Interviewer: The target is a BlaI/MecI/CopY family transcriptional regulator from Eubacteriales, possibly a single domain of it, and the binder is a nanobody.

Target sequence: MEDTRLGVVESRFADIIWQHEPLTSGELVKLCGEELEWKKSTTYTVLKKLCDKGIFQNQNGMVTSRISKQELHAAQSRKFVEDTFEGSLPAFIAAFATQKALSQGEIAEIRRMIDGFDEKRKR

Starting design: QVQLVESGGGLVQAGGSLRLSCAASGSISSYNIIGWYRQAPGKQRELVAAIRRFGPDKYADSVKGRFTLSRDNAKNTVYLQMNSLKPEDTAVYYCNVSGPDPYWGQGTQVTVSS

Predicted complex (target, then binder):
Amino acid sequence: MEDTRLGVVESRFADIIWQHEPLTSGELVKLCGEELEWKKSTTYTVLKKLCDKGIFQNQNGMVTSRISKQELHAAQSRKFVEDTFEGSLPAFIAAFATQKALSQGEIAEIRRMIDGFDEKRKR
Amino acid sequence: QVQLVESGGGLVQAGGSLRLSCAASGSISSYNIIGWYRQAPGKQRELVAAIRRFGPDKYADSVKGRFTLSRDNAKNTVYLQMNSLKPEDTAVYYCNVSGPDPYWGQGTQVTVSS
């Protein structure tokens, strides 16, 4: 399983790519200079790092994601549950709910999401 | 790896319309970006329009309001409807899918005469 962890600064960088892709590496350098105050060399170094992790790719100066933000969060969630809860999603939810009360809105939305997964599985 | 075939290019008078097709040999619903690019002689390849799996469609400023993306997932095909064509739109148009295993199409020539 690829390492999908991102630091806070790397997450801001990744969001720039996900919001603007497909984009040229030159456009990315400009955006990172404006939003992160990064130098060009920093932008290329971090881009290469995240490309090596398999999250992004740079094909002839065109930067795109190999993994969407949603896919990355899913991978991070699966790895966390696997590493800490032996792959048990119910165990993770039980532990989370013990330390932080879920709002009625959160409960309703989670129930709706679970119902949606069941509908897909019936196929 | 999916293979892409572009079609629908040709010669058209300014103000006319063309519809480009990008037919894939397999499912394209899981690719993060399905896009059209173009390259005119002596110029760099540029983005024309892209369908994004998790965001709004993206159009180059030069084609907004004139070009429209659509797709038919059952046929694994993406379309680019090009209206109000200008001589500046003359280029080879390429289809591309991006994601874990990106693939480039072969290209189709669009020529807009004045």

How does this design sit?

Designer: All structures and binding effects here come from computation, and none is measured in a laboratory. Numbering runs sequentially along each chain, without an antibody scheme.

The binder's I33, L47 and A50 gather around P22 in a target loop, with I33 also reaching E21 and T64. From CDR2, R52 and K58 hydrogen-bond to the target backbone between Q19 and P22, R53 forms a salt bridge with E71, and F54 rests on S68. Framework Y37 lies against the target's M62. N32 in CDR1 bonds to the backbone of R66, and the backbone of G99 in CDR3 bonds to Q57.

Interviewer: What does A50M do, where the binder's alanine lies against the target's P22?

Designer: Predicted affinity is lower. The variant has no reliable placement on the target, so its contacts are unknown. Methionine is probably too long for the space beside the proline ring.

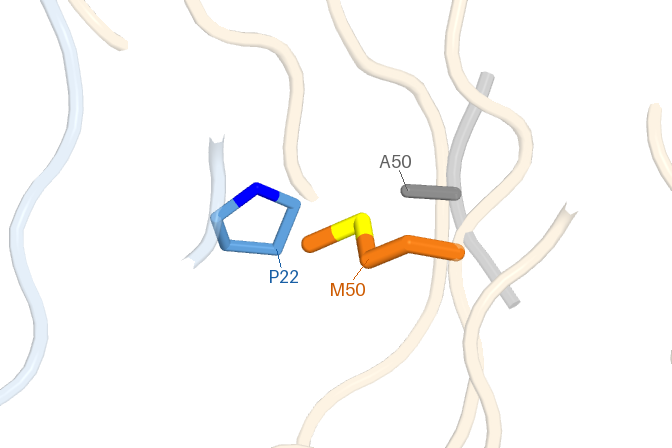
A50M beside the target's P22, with the old side chain gray, the new one orange and target residues blue. The close-ups each come from a single predicted structure, whose polar contacts are dashed; some don't hold up in repeat predictions, and the text doesn't count them.

Interviewer: And G99K, replacing the glycine whose backbone bonds to the target's Q57?

Designer: It is predicted to be tolerated, with no real gain, so the glycine stays. The lysine finds no lasting partner. Instead, the binder's P100 backbone takes over the bond to Q57, and its D101 forms a salt bridge with the target's R66. The loop seems to trade one set of contacts for another.

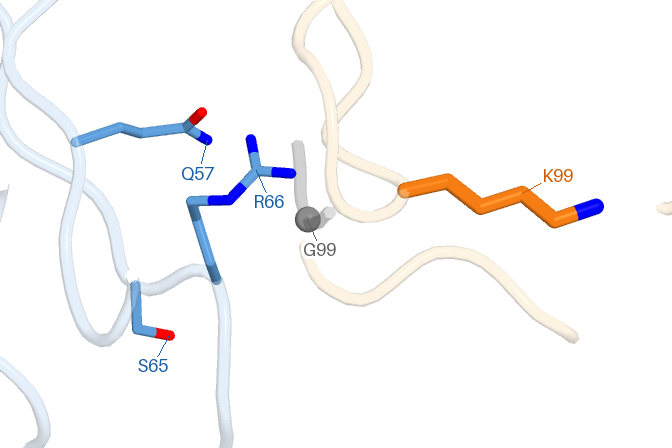
G99K with the target's Q57, S65 and R66.

Interviewer: What if that glycine gets the opposite charge, with G99E?

Designer: This comes out behind the starting design in the prediction, and no convincing pose emerges. Since lysine is accepted, merely having a side chain is not the trouble. A negative charge may sit poorly near the binder's own D101 or the target's E71.

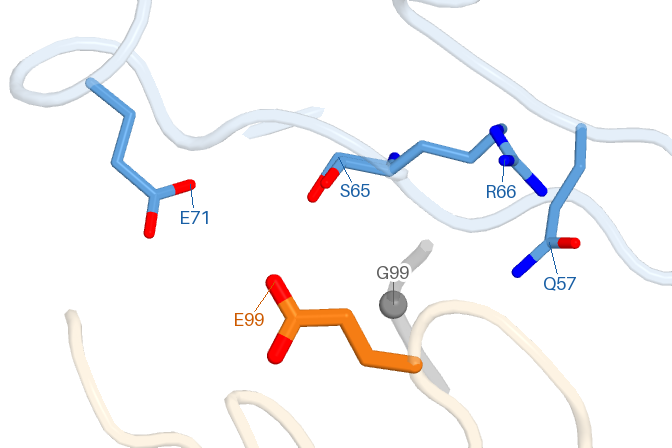
G99E with the target's Q57, S65, R66 and E71.

Interviewer: Next door, the binder's P100 only grazes the target's R66. How does P100G fare?

Designer: Predicted affinity is essentially unchanged, and the replacement is not kept. Glycine brushes S65 and R66, and the D101 salt bridge to R66 appears, but G99 loses its bond to Q57. A looser loop may give up about as much as it gains.

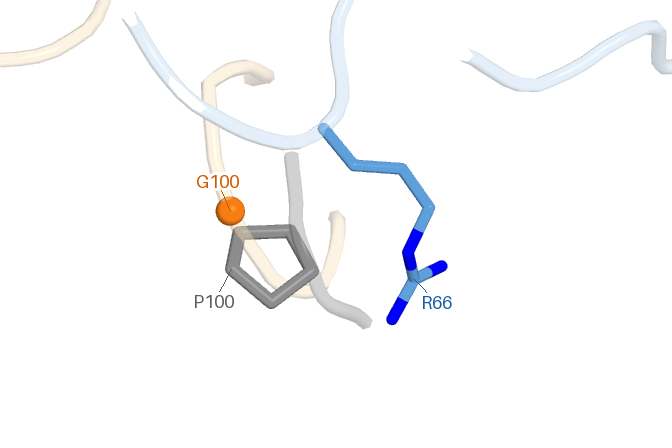
P100G near the target's R66.

Interviewer: P102, also in CDR3, lightly touches the target's Q59. What about P102R?

Designer: It is computed to be unfavorable, and the binding pose is uncertain. This position faces the target strands carrying Q57, Q59 and M62, an uncharged patch that may offer a long, charged arginine little in return for lost water.

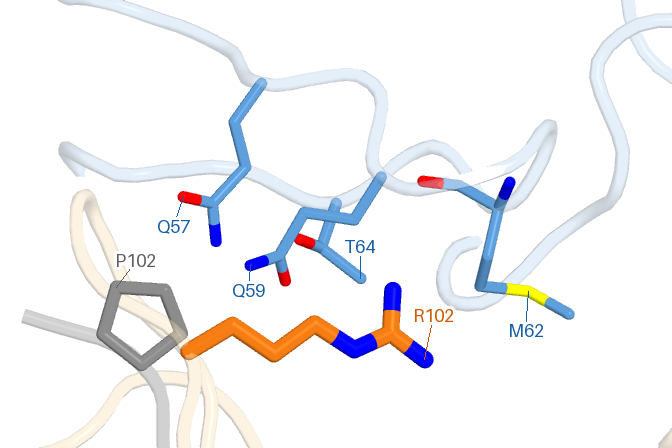
P102R laid onto the earlier design's pose, with the target's Q57, Q59, M62 and T64.

Interviewer: S98V replaces a serine in faint contact with the target's Q57 and T64. What follows?

Designer: The variant comes out level in the prediction, so serine remains. Valine settles against T64, whose methyl group suits a nonpolar neighbor, while the G99 bond to Q57 disappears. Those effects plausibly cancel.

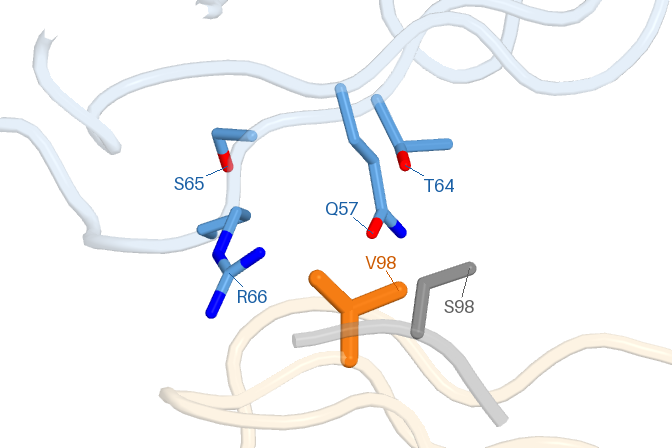
S98V with the target's Q57, T64, S65 and R66.

Interviewer: In CDR1, N32 hydrogen-bonds to the backbone of the target's R66. What happens with N32E?

Designer: Predicted affinity is lower, with no trustworthy pose to inspect. Glutamate is longer than asparagine and cannot donate a side-chain hydrogen bond. It would also bring negative charge near the target's E71, which may add to the cost.

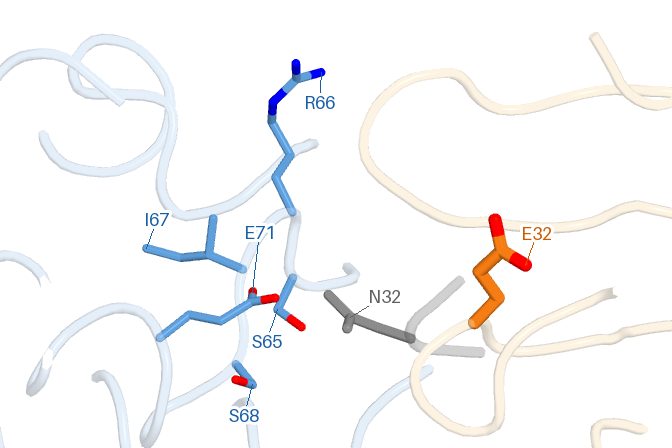
N32E with the target's S65, R66, I67, S68 and E71.

Interviewer: And an uncharged replacement for the same asparagine, N32I?

Designer: That is also predicted to be damaging, and the binder's placement is again unclear. Charge alone therefore cannot explain both results. A compact polar amide seems to fit this edge of the target better than either glutamate or a branched hydrocarbon.

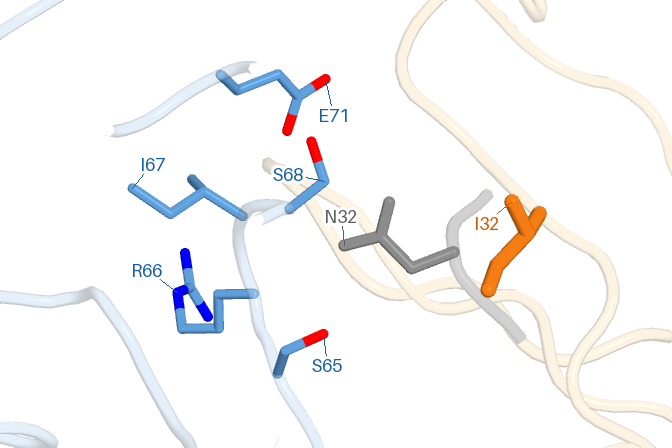
N32I with the target's S65, R66, I67, S68 and E71.

Interviewer: The binder's K58 bonds to the backbone of the target's H20 and P22. How does K58E compare?

Designer: It comes out behind in the prediction and yields no dependable complex. Lysine can donate hydrogen bonds to backbone carbonyls. Glutamate cannot, and the target's nearby E21 may repel it too.

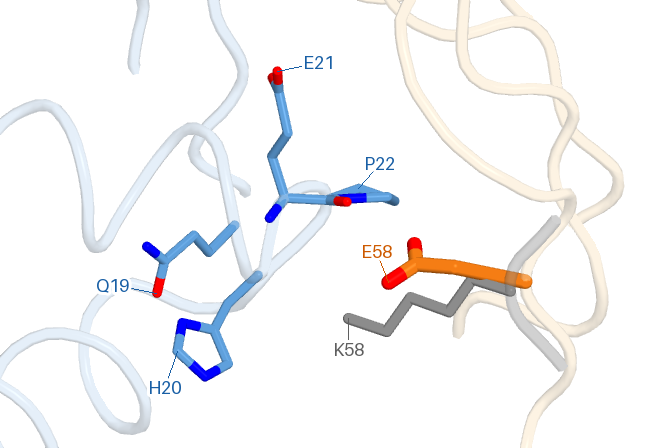
K58E laid onto the earlier design's pose, with the target's Q19, H20, E21 and P22.

Interviewer: G55 in CDR2 has no consistent contact with the target. What does G55L bring?

Designer: The replacement is computed to be unfavorable, and the pose is unresolved. Contacts don't explain this one. Glycine may allow a bend in CDR2 that leucine resists.

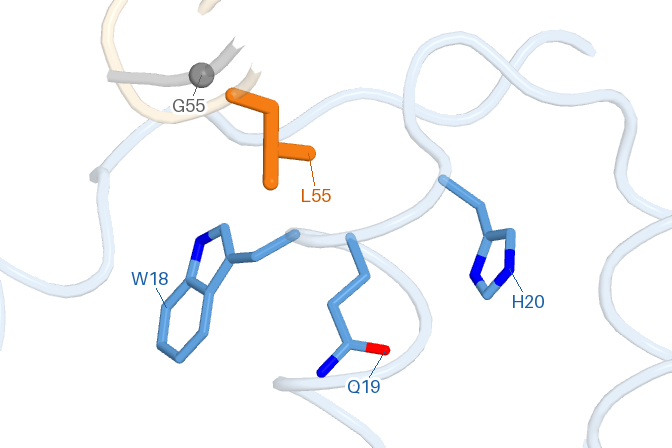
G55L laid onto the earlier design's pose, with the target's W18, Q19 and H20.

Interviewer: What about R52Y? That arginine bonds to the backbone of the target's Q19 and E21.

Designer: Predicted affinity is lower, and the variant finds no well-defined position. Arginine can spread its hydrogen-bond donors across the carbonyls exposed where a helix ends, as the target's does here. A rigid ring with a hydroxyl probably cannot reproduce that.

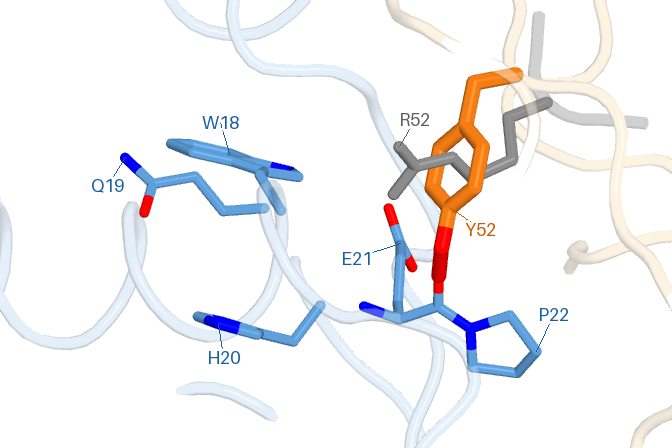
R52Y with the target's W18, Q19, H20, E21 and P22.

Interviewer: And a small polar residue in place of that arginine, R52S?

Designer: Serine likewise comes out behind in the prediction, without a credible pose. With both a large and a small substitute losing, arginine's reach and positive charge look like the useful features. The starting design is still the best design so far.

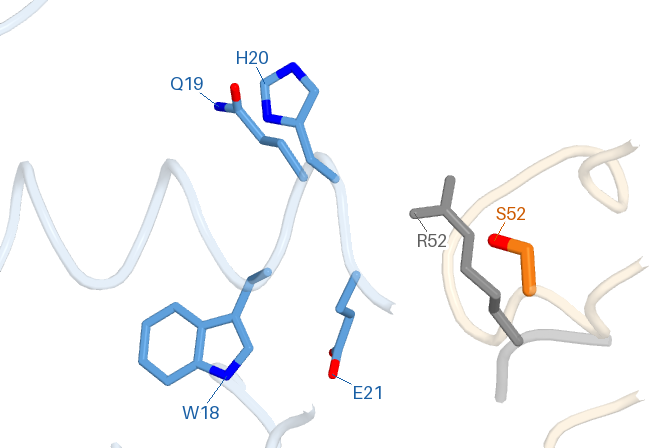
R52S laid onto the earlier design's pose, with the target's W18, Q19, H20 and E21.

Interviewer: Back at P100, with its glancing contact to the target's R66, what does P100A do?

Designer: It is predicted to be advantageous and becomes the best design so far. The alanine's backbone now hydrogen-bonds with R66, including a direct backbone-to-backbone link. Proline lacks the amide hydrogen that other residues can donate. Glycine has it too but brings no gain, so alanine probably helps by freeing that group while keeping the loop more ordered.

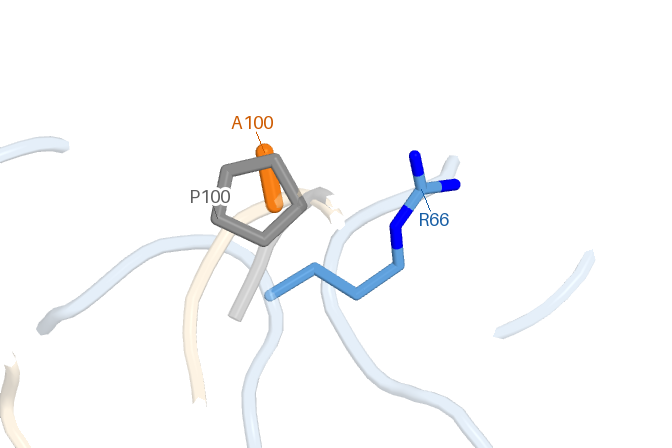
P100A near the target's R66.

Interviewer: With A100 in place, what about A50V, at the alanine lying against the target's P22?

Designer: Predicted affinity is higher, so the best design so far now carries P100A/A50V. Valine rests on the same proline and gains no new partner. Its short, branched side chain likely fills the space more snugly than alanine, without methionine's excess length.

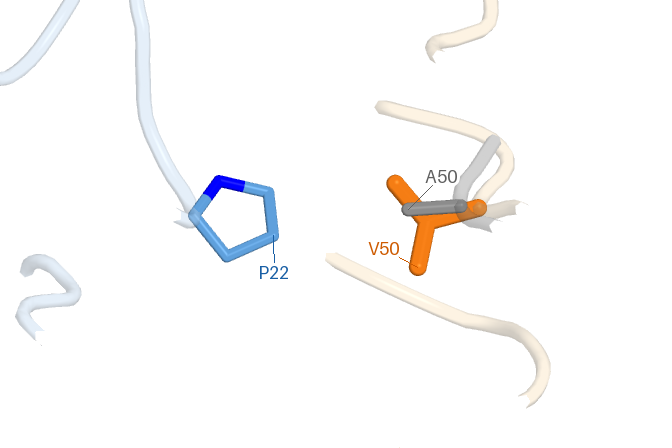
A50V beside the target's P22.

Interviewer: In this design, N32 only skims the target's S65, R66, S68 and E71. How does N32I fare now?

Designer: It comes out far behind in the prediction, with no reliable docking. Such light contacts don't account for so large a loss. Asparagine may help shape CDR1, or isoleucine may simply fit badly against this polar surface.

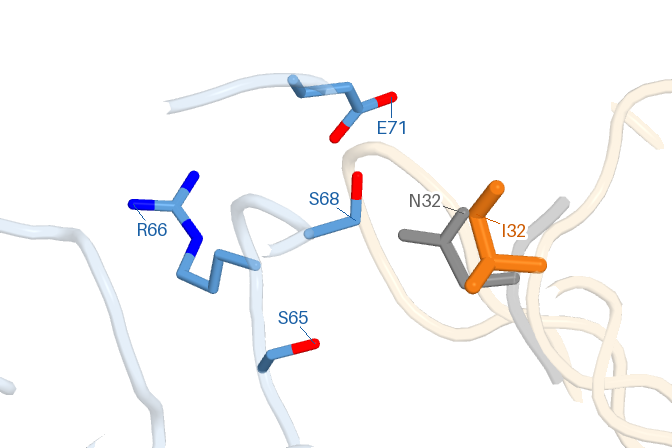
N32I laid onto the earlier design's pose, with the target's S65, R66, S68 and E71.

Interviewer: K58 still bonds to the backbone of the target's H20 and P22. What is the effect of K58Y?

Designer: It is computed to be strongly unfavorable, and the arrangement of the complex is in doubt. Tyrosine and glutamate both remove a flexible, positively charged donor, which suggests that this is what the target's backbone calls for.

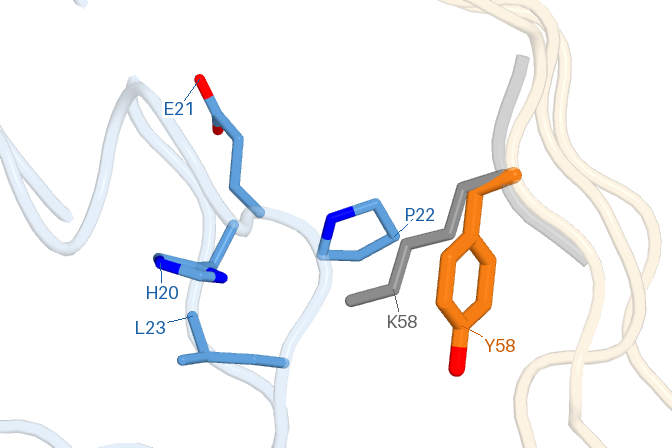
K58Y laid onto the earlier design's pose, with the target's H20, E21, P22 and L23.

Interviewer: And G99F, at the glycine whose backbone holds the target's Q57?

Designer: Predicted affinity is much lower, and no clear pose remains. A bulky ring may crowd the loop near Q57 and R66, whereas flexible lysine could turn away. Lysine's result comes from the starting design, though, so the comparison is imperfect.

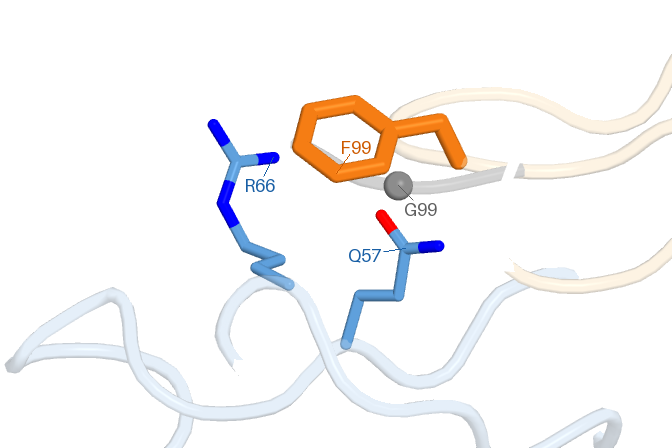
G99F with the target's Q57 and R66.

Interviewer: The binder's F54 now leans on the target's S68 and Q70. What does F54M do?

Designer: It is predicted to be damaging, and phenylalanine stays. Methionine leaves those residues and makes only slight contact with the target's W18. The binder's N32 picks up a hydrogen bond to S65, apparently too little to compensate. A flat ring probably covers this patch better than a thin, flexible chain.

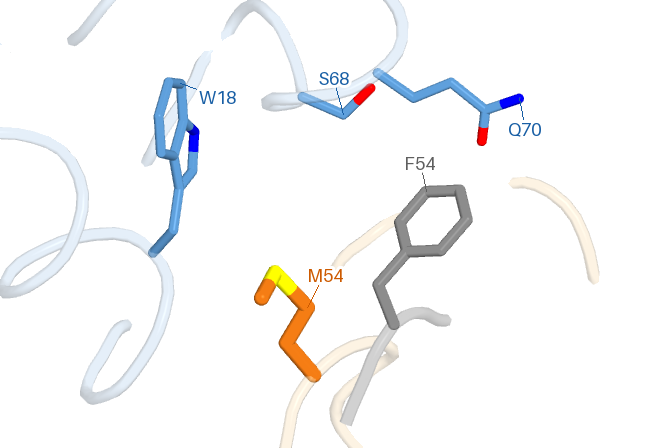
F54M with the target's W18, S68 and Q70.

Interviewer: P102 sits at the fringe of the target's Q57 and Q59. How does P102I turn out?

Designer: It comes out ahead in the prediction and is kept. Isoleucine nestles against Q57, Q59 and M62. Around it, the binder's S98 closes onto T64, and framework W104 bonds to Q59 and rests on M62, although the D101 salt bridge to R66 is lost. A branched nonpolar side chain seems to seat this part of the binder on the strands in a way arginine does not, outweighing the lost charge pair.

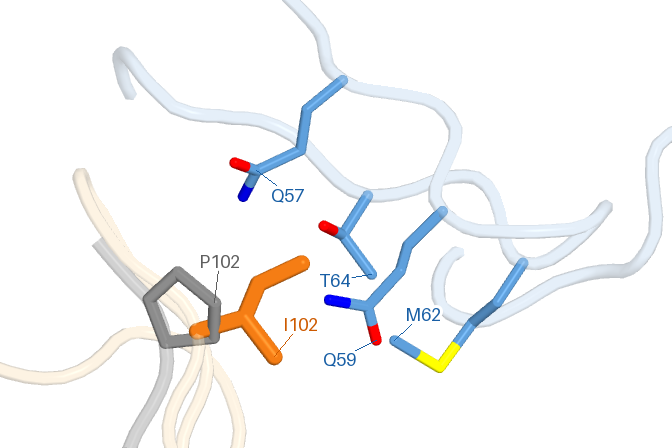
P102I with the target's Q57, Q59, M62 and T64.

Interviewer: Which design is best overall?

Designer: The one carrying A50V/P100A/P102I. Its predicted affinity is far higher than that of the starting design, though confidence in the modelled interface is only moderate.

Final design: QVQLVESGGGLVQAGGSLRLSCAASGSISSYNIIGWYRQAPGKQRELVAVIRRFGPDKYADSVKGRFTLSRDNAKNTVYLQMNSLKPEDTAVYYCNVSGADIYWGQGTQVTVSS

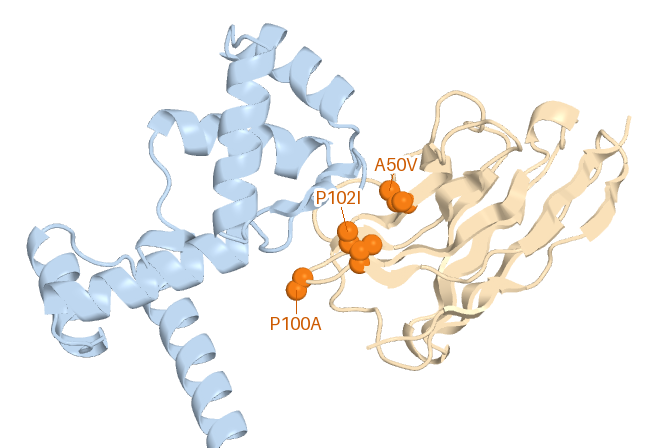
The whole final complex, with the target pale blue, the binder pale orange and the side chains that differ from the start as orange spheres.

Interviewer: So what does this target want from a binder?

Designer: Around the target's Q19 to P22, the predictions favor long, positive hydrogen-bond donors, the binder's R52 and K58, together with compact nonpolar packing on P22 from V50. I33 also packs there, and Y37 on M62, though neither is varied. The target's S68 and Q70 suit an aromatic ring at binder position 54.

Along the target's strands, the predictions favor isoleucine at binder position 102, supported by S98 and W104. The CDR3 backbone matters too, with G99 bonding to Q57 and a small alanine at 100 bonding to R66.

They argue against methionine at binder positions 50 or 54, glutamate or phenylalanine at 99, arginine at 102, and replacing N32, G55, R52 or K58, even where the existing residue makes little contact with the target.